# Designing a minibinder against a bacterial SRPBCC family protein

A binding site made largely of β-strands poses a mixed chemical problem. Backbone groups need hydrogen-bond partners, nonpolar side chains are best shielded from water, and the charges between them are costly to bury without a partner. Here the site belonged to a bacterial SRPBCC family protein, possibly a single domain of it, and the binder was an 88-residue minibinder.

Target sequence: MSRTVTLAIELEAAEDAIFDLLRDPRNIPRWAPNFADAVDPEPGASKYLAVKAGQAFALRVVVEPKVRSVDYLREIAPGREGGAFLRVLPRPGGGSVVVMTIPTPPGGDPESARRVLRDELDRLATL

Starting binder: MARRELEVIEIDLDELPDDAEEVVEVLREKISSESTGSSPYYLAADNVYLEARYLYIEEKSEKAKRLLEVAEELIEEYREEVERLERR

This is the structural model for those sequences.
């Protein structure tokens, strides 16, 4: 039984442009407003404070430049993190490909998770 | 606006064996059996990579770390094959 859902789309934006956009979580509200309404850096760290519907949560962003991956992580239980995982690939002929994986919550509906991914990637494609 | 959703071969990490070397064989077989051709948009190895990252974050296990290494190898193999076919 799958614990995650993954979607991939082609984008017109160049790899470096989309990777730079994704690695800066302050851009998240522009394409994934269901994840956060605002994201600000935390003082003295590489971590961020995200706000959604008036609720604040710590956001940790892990970037692997060699494979162009970006993880958006939040604490989901004491000592455990979860979130969204993205990778940027070259697109032959120009542009880029973005692959995104999110967990399916226990008891959750994979189709609902896939619809969230599709909405977010559609928004990302139109920036 | 040239946007196209690409086909992704999904891997259920819960169904993988515990031994990392057996995992490599299972992943190669699944990718081979489910591939429909040579396409620059084929994303099985990248899906494995992202799901392995999820598993590693969740479990922090040596199995998950080995899966990431396997996925990186598969990504490189797939990229080389796609590039070889496109040069033809």
């Amino acid at each position: 039984m799958s614990r995650t859902v993954t979607l991939a789309i082609e984008l017109e934006a160049a790899e470096d442009a989309i990777f730079d956009l994704l690695r800066d979580p302050r851009n998240i509200p522009r394409w994934a407003p269901n994840f956060a309404d605002a994201v600000d850096p935390e003082p003295g760290a590489s971590k961020y404070l995200a706000v959604k519907a008036g609720q604040a949560f710590a956001l940790r962003v892990v970037v692997e430049p060699k494979v162009r991956s970006v993880d958006y992580l939040r604490e989901i239980a004491p000592g455990r993190e979860g979130g969204a995982f993205l990778r940027v690939l070259p697109r032959p002929g120009g542009g880029s490909v973005v692959v995104m994986t999110i967990p399916t919550p226990p008891g959750g509906d994979p189709e609902s998770a896939r619809r969230v991914l599709r909405d977010e990637l559609d928004r990302l494609a139109t920036l | 606006m040239a946007r196209r959703e690409l086909e992704v071969i999904e891997i259920d990490l819960d169904e993988l064996p515990d031994d990392a070397e057996e995992v490599v064989e299972v992943l190669r077989e699944k990718i081979s059996s489910e591939s429909t051709g040579s396409s620059p948009y084929y994303l099985a190895a990248d899906n494995v990579y992202l799901e392995a990252r999820y598993l590693y974050i969740e479990e922090k296990s040596e199995k998950a770390k080995r899966l990431l290494e396997v996925a990186e190898e598969l990504i490189e193999e797939y990229r080389e094959e796609v590039e070889r076919l496109e040069r033809r």

All structures and binding effects described here were computed rather than measured. Each candidate was compared with the parent sequence, the best design up to that point. Residues belong to the binder unless assigned to the target.

## 1. A2V/L6A/L50I/E58D

In the N-terminal loop, Ala2 had no steady partner, while Leu6 paired its backbone with target Ala8 and also touched target Glu10 and Val97. In helix 2, Leu50 lay on target Phe85, Leu86, Arg87, Val99 and Thr101, and Glu58 formed a salt bridge with target Arg80.

The edits were predicted to be neutral and were not kept. Ala6 and Ile50 covered less surface, but the backbone pairing and salt bridge survived, which may explain the tolerance.

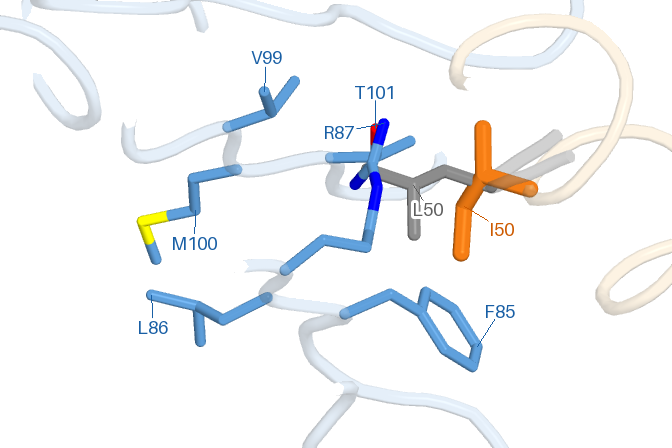
L50I near target Phe85, Arg87, Val99 and Thr101, with the old side chain gray, the new one orange and target residues blue. Throughout, dashed lines are the polar contacts of just the one model drawn; some don't hold up in repeat predictions, and the text doesn't count them.

## 2. R4H/D12L/Y49K

Arg4 held target Glu10 through both backbone and charge, Asp12 grazed target Met1, and Tyr49 of helix 2 rested on target Val67 and Arg87.

This was a far poorer predicted binder, with no reliably modelled complex. Histidine would probably weaken the salt bridge, and lysine would bring positive charge near target Arg87.

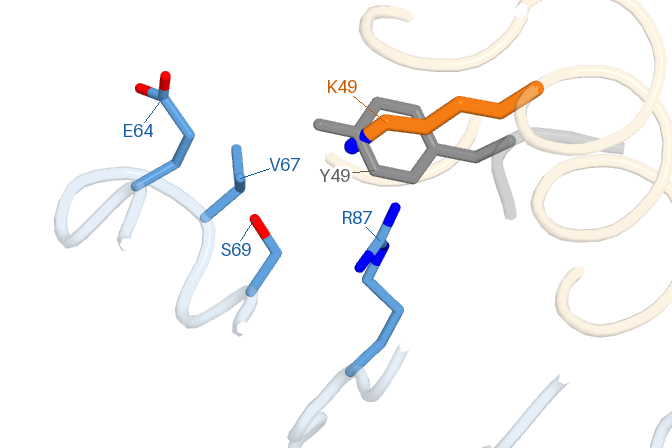
Y49K with target Glu64, Val67, Ser69 and Arg87.

## 3. R3G/E51K/R79Q

Arg3 touched target Ala125, and Glu51 hydrogen-bonded to target Thr4. In helix 3, Arg79 contacted target Pro90 but sat near the like-charged target Arg87.

The edits were expected to enhance affinity, and all entered the parent sequence. The Gly3 backbone bonded to target Glu10 and Arg118, Lys51 to target Thr4 and Thr6, and Gln79 to target Arg87. Exchanging repulsion for a hydrogen bond plausibly helped, though no edit was tested alone.

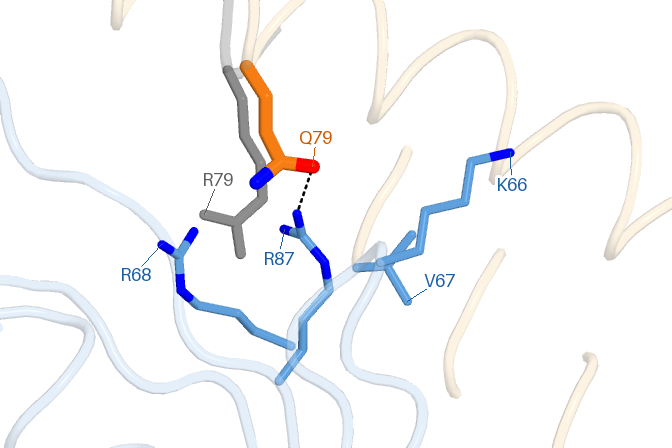
R79Q near target Lys66, Arg68 and Arg87, with the old binder overlaid on the new pose.

## 4. D12M/N47Q/L55K

Asp12 now hydrogen-bonded to the backbone of target Met1. In helix 2, Asn47 bonded to target Thr6, and Leu55 skimmed target Arg3.

A better predicted binder resulted and became the parent sequence. Met12 had no steady partner and Gln47 simply leaned on target Thr6, but Lys55 reached target Met1 and the backbone of target Ser2. Tyr42 also bonded to target Arg87. These gains may have outweighed the lost hydrogen bonds.

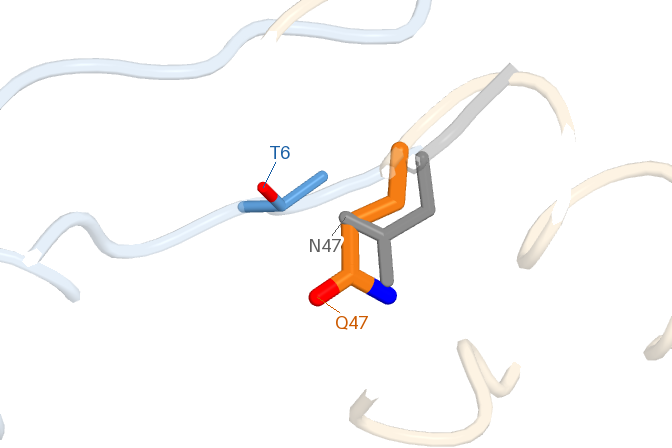
N47Q beside target Thr6.

## 5. A2D/K55P/E86Q

Ala2 brushed target Ala125 and Thr126, Lys55 held the target's N-terminus, and Glu86 of helix 3 touched target Pro92 near target Glu15.

The combination was predicted to be strongly deleterious, although Gln86 removed a like-charge pairing. Asp2 created another with target Glu12, and Pro55 lost its partners. Proline lacks a backbone NH and may also have distorted helix 2.

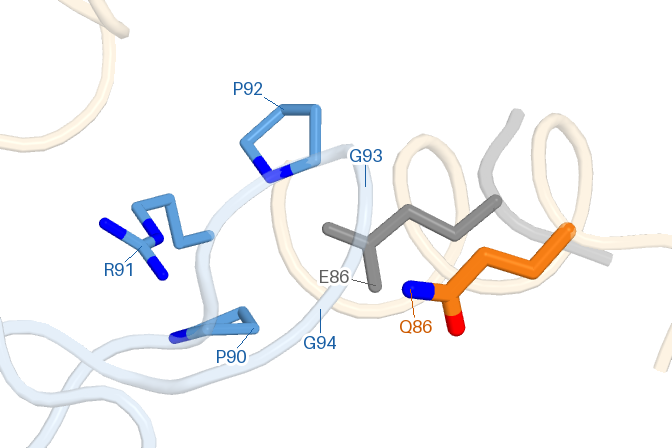
E86Q beside the target stretch from Pro90 to Gly94.

## 6. E5G/Y49V/Y54E

Glu5 lay against target Leu7 and paired with target Arg118. Tyr49 covered target Val67 and Arg87, while Tyr54 of helix 2 contacted target Ser2, Thr4, Phe85 and Pro103.

A large reduction in affinity was expected, and no dependable pose emerged. Glycine cannot form a salt bridge, valine has little reach, and glutamate probably suited the largely nonpolar patch poorly.

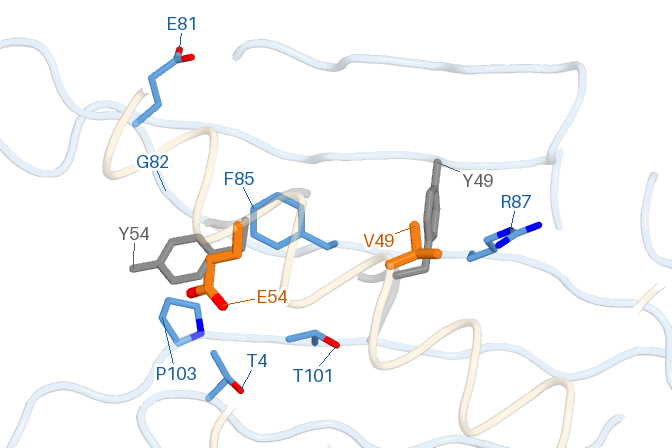
Y54E and Y49V with target Thr4, Phe85, Arg87 and Pro103.

## 7. E5D/D46F/E83D

Glu5 paired with target Arg118. Asp46 of helix 2 paired with target Arg87 beside target Leu89 and Val99, and Glu83 of helix 3 paired with target Arg68 near target Glu15.

The candidate was a much poorer predicted binder, and its placement was uncertain. Shorter acids might not reach their arginines, and phenylalanine offered target Arg87 bulk without a hydrogen-bond acceptor.

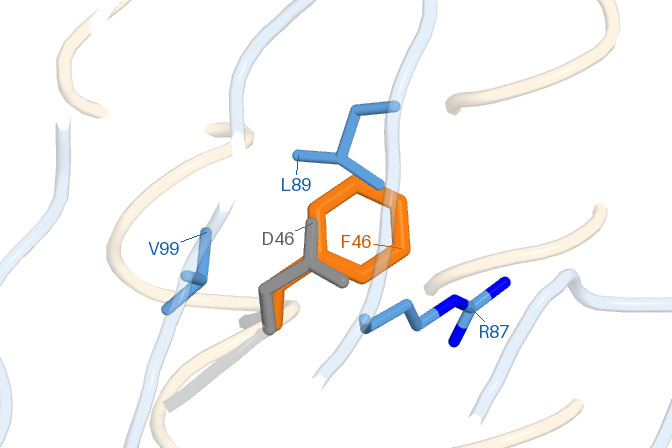
D46F with target Arg87, Leu89 and Val99.

## 8. M1Y/R53S/E59W

Met1 only grazed target Glu12 and Ala125, and Glu59 had no steady contact. Arg53 of helix 2 formed a salt bridge with target Asp71 and lay against target Phe85.

These edits were predicted to be highly deleterious, leaving no trustworthy complex. Losing Arg53 was the likeliest cause, since serine supplies neither its charge nor its length.

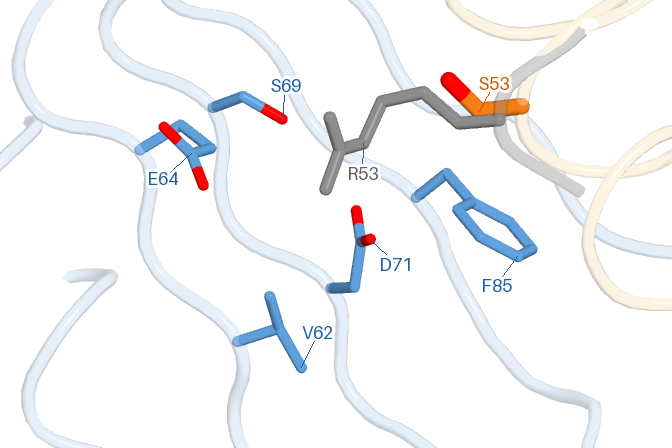
R53S with target Glu64, Asp71 and Phe85.

## 9. E5L/Y54E/E83V

Glu5 and Glu83 paired with target Arg118 and Arg68, respectively, and Tyr54 spanned the patch around target Phe85.

Affinity was expected to fall sharply. The binder shifted, Leu5 and Val83 found no steady partners, and Glu54 retained only target Thr4 and Phe85. Arg4 and Leu6 lost their backbone pairing with the target, suggesting that Glu5 had helped position the loop.

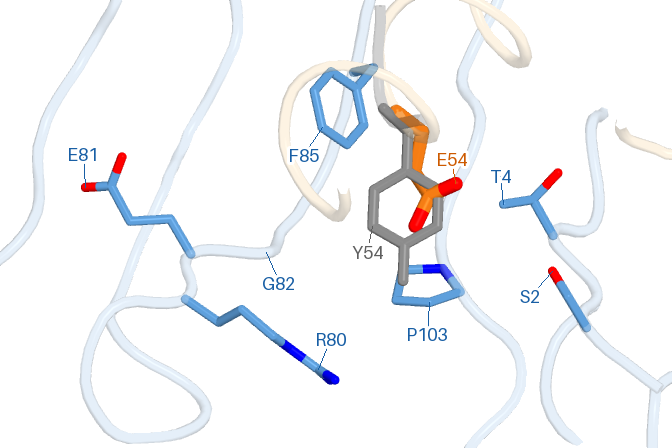
Y54E with target Ser2, Thr4, Phe85 and Pro103.

## 10. M1Y/Y42L/L50E/I57Y

Met1 was marginal, Tyr42 contacted target Arg87 and Leu89, Leu50 sat centrally on the target's sheet, and Ile57 touched target Glu81.

This was a poorer predicted binder, even though Glu50 hydrogen-bonded to target Thr101 and Tyr57 to target Asp71 and Glu81. Leu42 lost contact. Burying a carboxylate beside target Phe85 and Val99 probably cost more than the new bonds repaid.

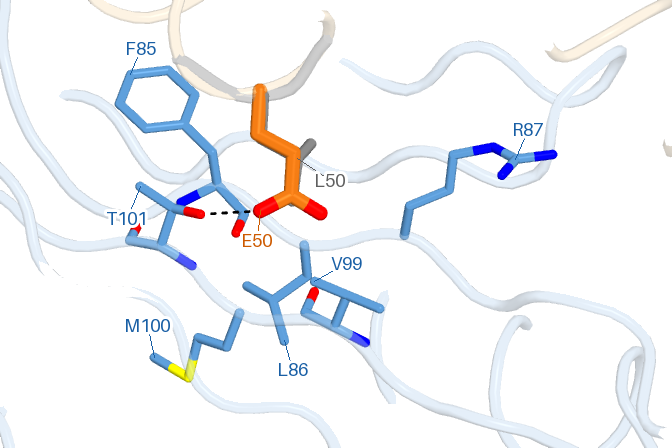
L50E with target Phe85, Arg87, Val99 and Thr101.

## 11. Q47N/V70L/Q79R

Gln47 leaned on target Thr6, Val70 had no steady partner, and Gln79 bonded to target Arg87 and the backbone of target Lys66.

The set, which reversed two earlier edits, was predicted to be deleterious. Asn47 scarcely reached target Thr6, and Leu70 added no contact. Arg79 paired with target Glu15 but approached target Arg68, again suggesting that a neutral amide suited this basic neighborhood better.

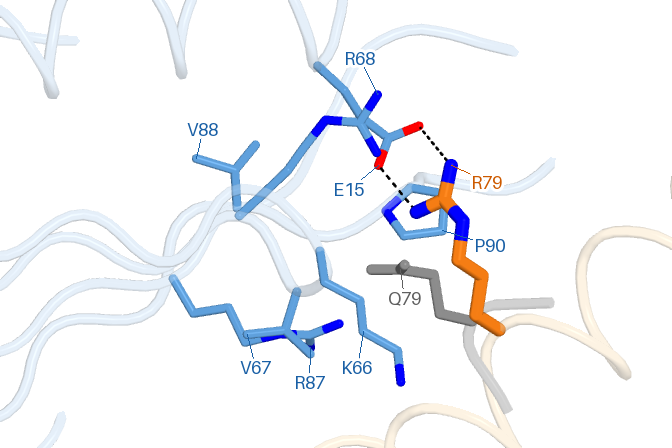
Q79R with target Glu15, Lys66, Arg68 and Arg87.

## 12. M1W/V8I/L16Y

All three loop residues made only glancing contacts: Met1 with target Glu12 and Ala125, Val8 with target Thr6 and Ala8, and Leu16 with target Met1.

The edits were expected to reduce affinity greatly. None of the larger side chains found a steady partner, and Arg4 and Glu5 lost their salt bridges. The contacts did not reveal why the loop loosened.

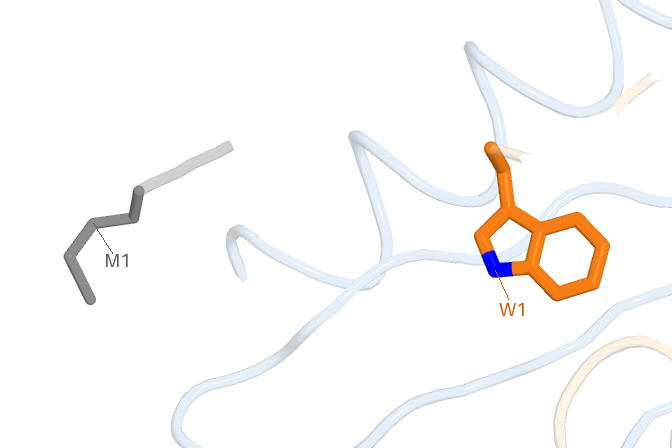
M1W, with the old binder overlaid on the new pose and no target residue close enough to draw.

## 13. L43Y/Y49A/E58V/V82Q

Leu43 touched target Ala8, Tyr49 covered target Val67 and Arg87, Glu58 bonded to target Ser2 and Arg80, and Val82 met target Pro90 and Pro92.

A far poorer predicted binder followed, without a credible pose. Valine could not maintain the polar bonds at position 58, and alanine removed the ring at 49. Either loss could have contributed.

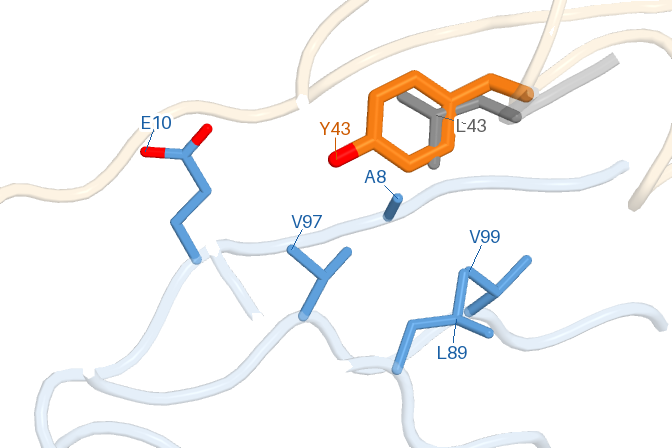
L43Y with target Ala8, Leu89, Val97 and Val99.

## 14. L6P/V8N/E58D

Leu6 paired its backbone with target Ala8, Val8 brushed target Thr6 and Ala8, and Glu58 held target Ser2 and Arg80.

The changes were predicted to be deleterious. Asn8 lost contact, Asp58 kept only its salt bridge, and Pro6 touched the target strand without hydrogen-bonding to it. Because candidate 1 had tolerated Ala6 and Asp58, proline's missing NH was the leading suspect.

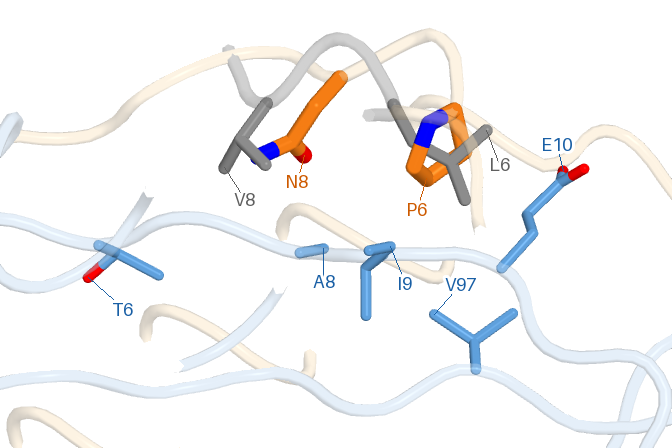
L6P and V8N with target Thr6, Ala8, Ile9 and Glu10.

## 15. A2S/D46T/Y54A/I57A

Ala2 grazed the target's C-terminus, Asp46 paired with target Arg87, Tyr54 covered the patch around target Phe85, and Ile57 touched target Glu81.

The edits were expected to enhance affinity, and all joined the parent sequence. Ser2 stayed marginal, and Thr46 hydrogen-bonded to target Arg87. Both alanines contacted target Phe85, Ala57 paired its backbone with target Glu81, and Arg53 gained a salt bridge with target Glu64. Smaller side chains may have let helix 2 settle closer. The earlier Y54E results thus probably reflected the added charge or accompanying edits more than the missing ring.

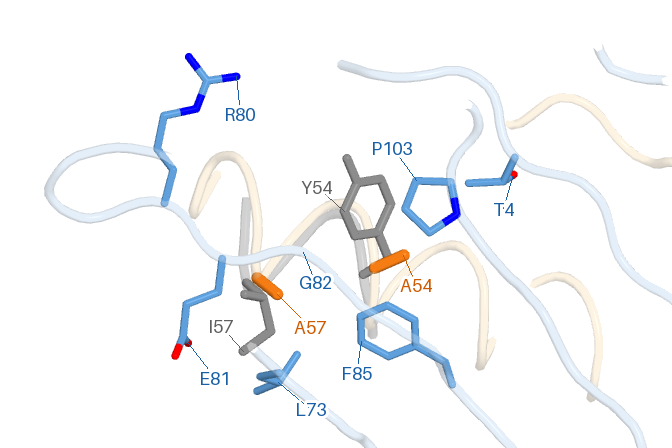
Y54A and I57A with target Thr4, Leu73, Glu81 and Phe85.

## 16. G3A/E10D/T46V/Y78Q

Gly3 skimmed target Ile9, Glu10 and Ala125, and Tyr78 skimmed target Pro90. The binder's Glu10 bonded to the backbone of target Thr6, and Thr46 to target Arg87.

This candidate was a poorer predicted binder. Ala3 gained contacts with target Ile9 and Asp122, but Asp10 lost its hydrogen bond and Gln78 had no partner. Val46 fitted the surface without threonine's hydroxyl, and Gln79 also released target Arg87. Leaving that arginine without these partners was plausibly costly.

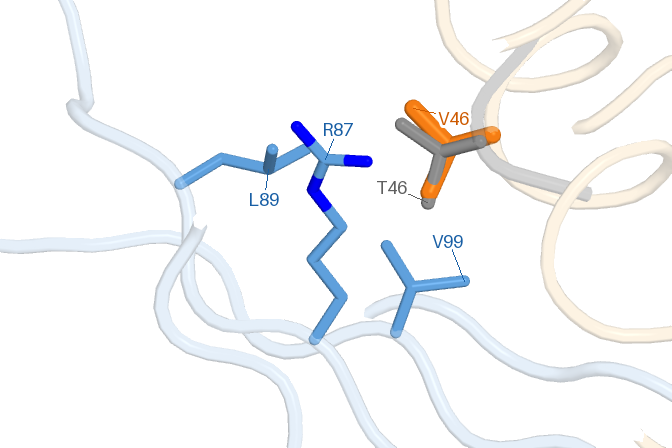
T46V with target Arg87, Leu89 and Val99.

## 17. Q47S/E58N/K60S

Gln47 touched target Thr6, and Lys60 brushed target Gly79. Glu58 now linked target Met1, Ser2, Arg80 and Glu81.

The predicted effect was strongly deleterious. Both serines made little or no contact. Asn58 still hydrogen-bonded to target Arg80, but the salt bridges to it from positions 58 and 59 disappeared, suggesting that negative charge mattered here.

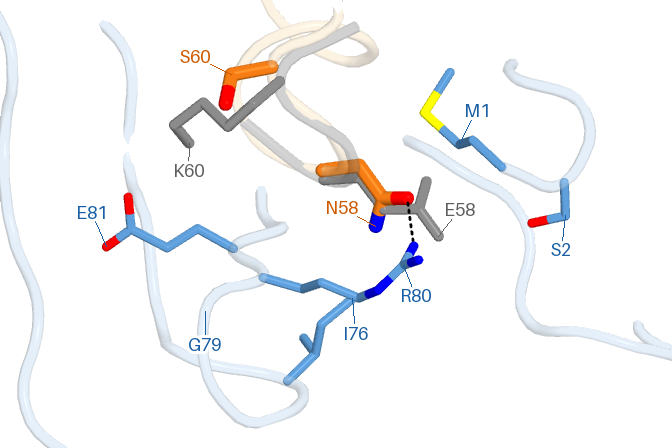
E58N and K60S with target Met1, Ser2, Arg80 and Glu81.

## 18. E5R/L6P/E76N/Y78A

Glu5 and Leu6 held target Arg118 and Ala8, respectively. In helix 3, Glu76 paired with target Lys66, and Tyr78 grazed target Pro90.

The edits were expected to reduce affinity. Arg5, Asn76 and Ala78 had no steady partners, Pro6 touched only target Ile9, and Arg4 lost its backbone pairing. Charge reversal and proline probably loosened the loop together.

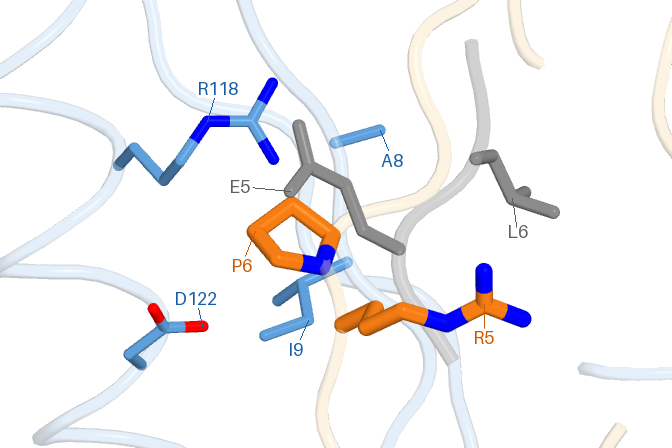
L6P and E5R near target Ala8, Ile9 and Arg118, with the old binder overlaid on the new pose.

## 19. L13N/Y41I/A57L/E72L

Leu13 had no steady partner, and Glu72 brushed target Val67. Tyr41, in a loop, bonded to target Glu10 and rested on target Arg91, Pro92 and Val97. Ala57 sat against target Glu81 and Phe85.

The result was a much poorer predicted binder. Leu57 reached target Leu73 and Leu72 settled on target Val67, but Ile41 lost contact. Glu58 released the backbone of target Glu81, and Glu59 lost its salt bridge. Both the missing tyrosine and crowding at position 57 were plausible causes.

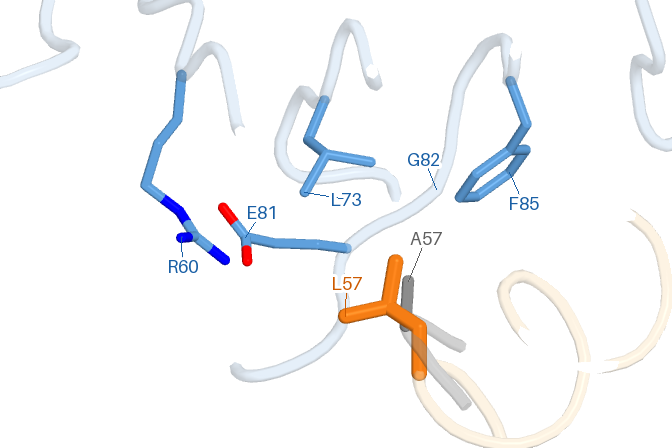
A57L with target Leu73, Glu81 and Phe85.

## What this target wants from a binder

Candidate 15 was the best design overall, combining R3G/E51K/R79Q, D12M/N47Q/L55K and A2S/D46T/Y54A/I57A. It was a far better predicted binder than the start, with a confidently modelled interface.

Final binder: MSGRELEVIEIMLDELPDDAEEVVEVLREKISSESTGSSPYYLAATQVYLKARAKYAEEKSEKAKRLLEVAEELIEEYQEEVERLERR

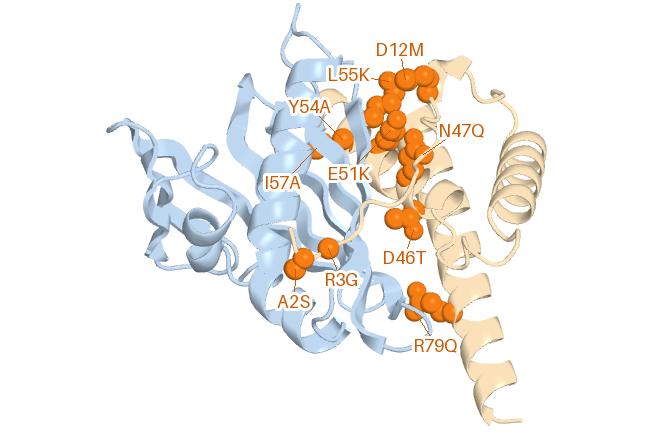
The final complex, with the target pale blue, the binder pale orange and side chains that differ from the start as orange spheres.

Because edits came in groups, preferences at single positions remained inferences. The predictions favored an N-terminal loop whose backbone at positions 4 and 6 paired with the target's strand, supported by Arg4 opposite target Glu10 and Glu5 opposite target Arg118.

In helix 2, they favored a nonpolar residue at 50, tyrosine at 49, and small residues at 54 and 57 against target Phe85. Around this core, Arg53 matched target Glu64 and Asp71, while acids at 58 and 59 matched target Arg80. Neutral hydrogen-bonding side chains, Thr46 and Gln79, suited target Arg87, and Tyr41 and Glu76 added outlying contacts.

The predictions disfavored proline at 6 or 55, glutamate at 50 or 54, arginine at 79, and every tested combination that replaced Glu5 or Tyr49.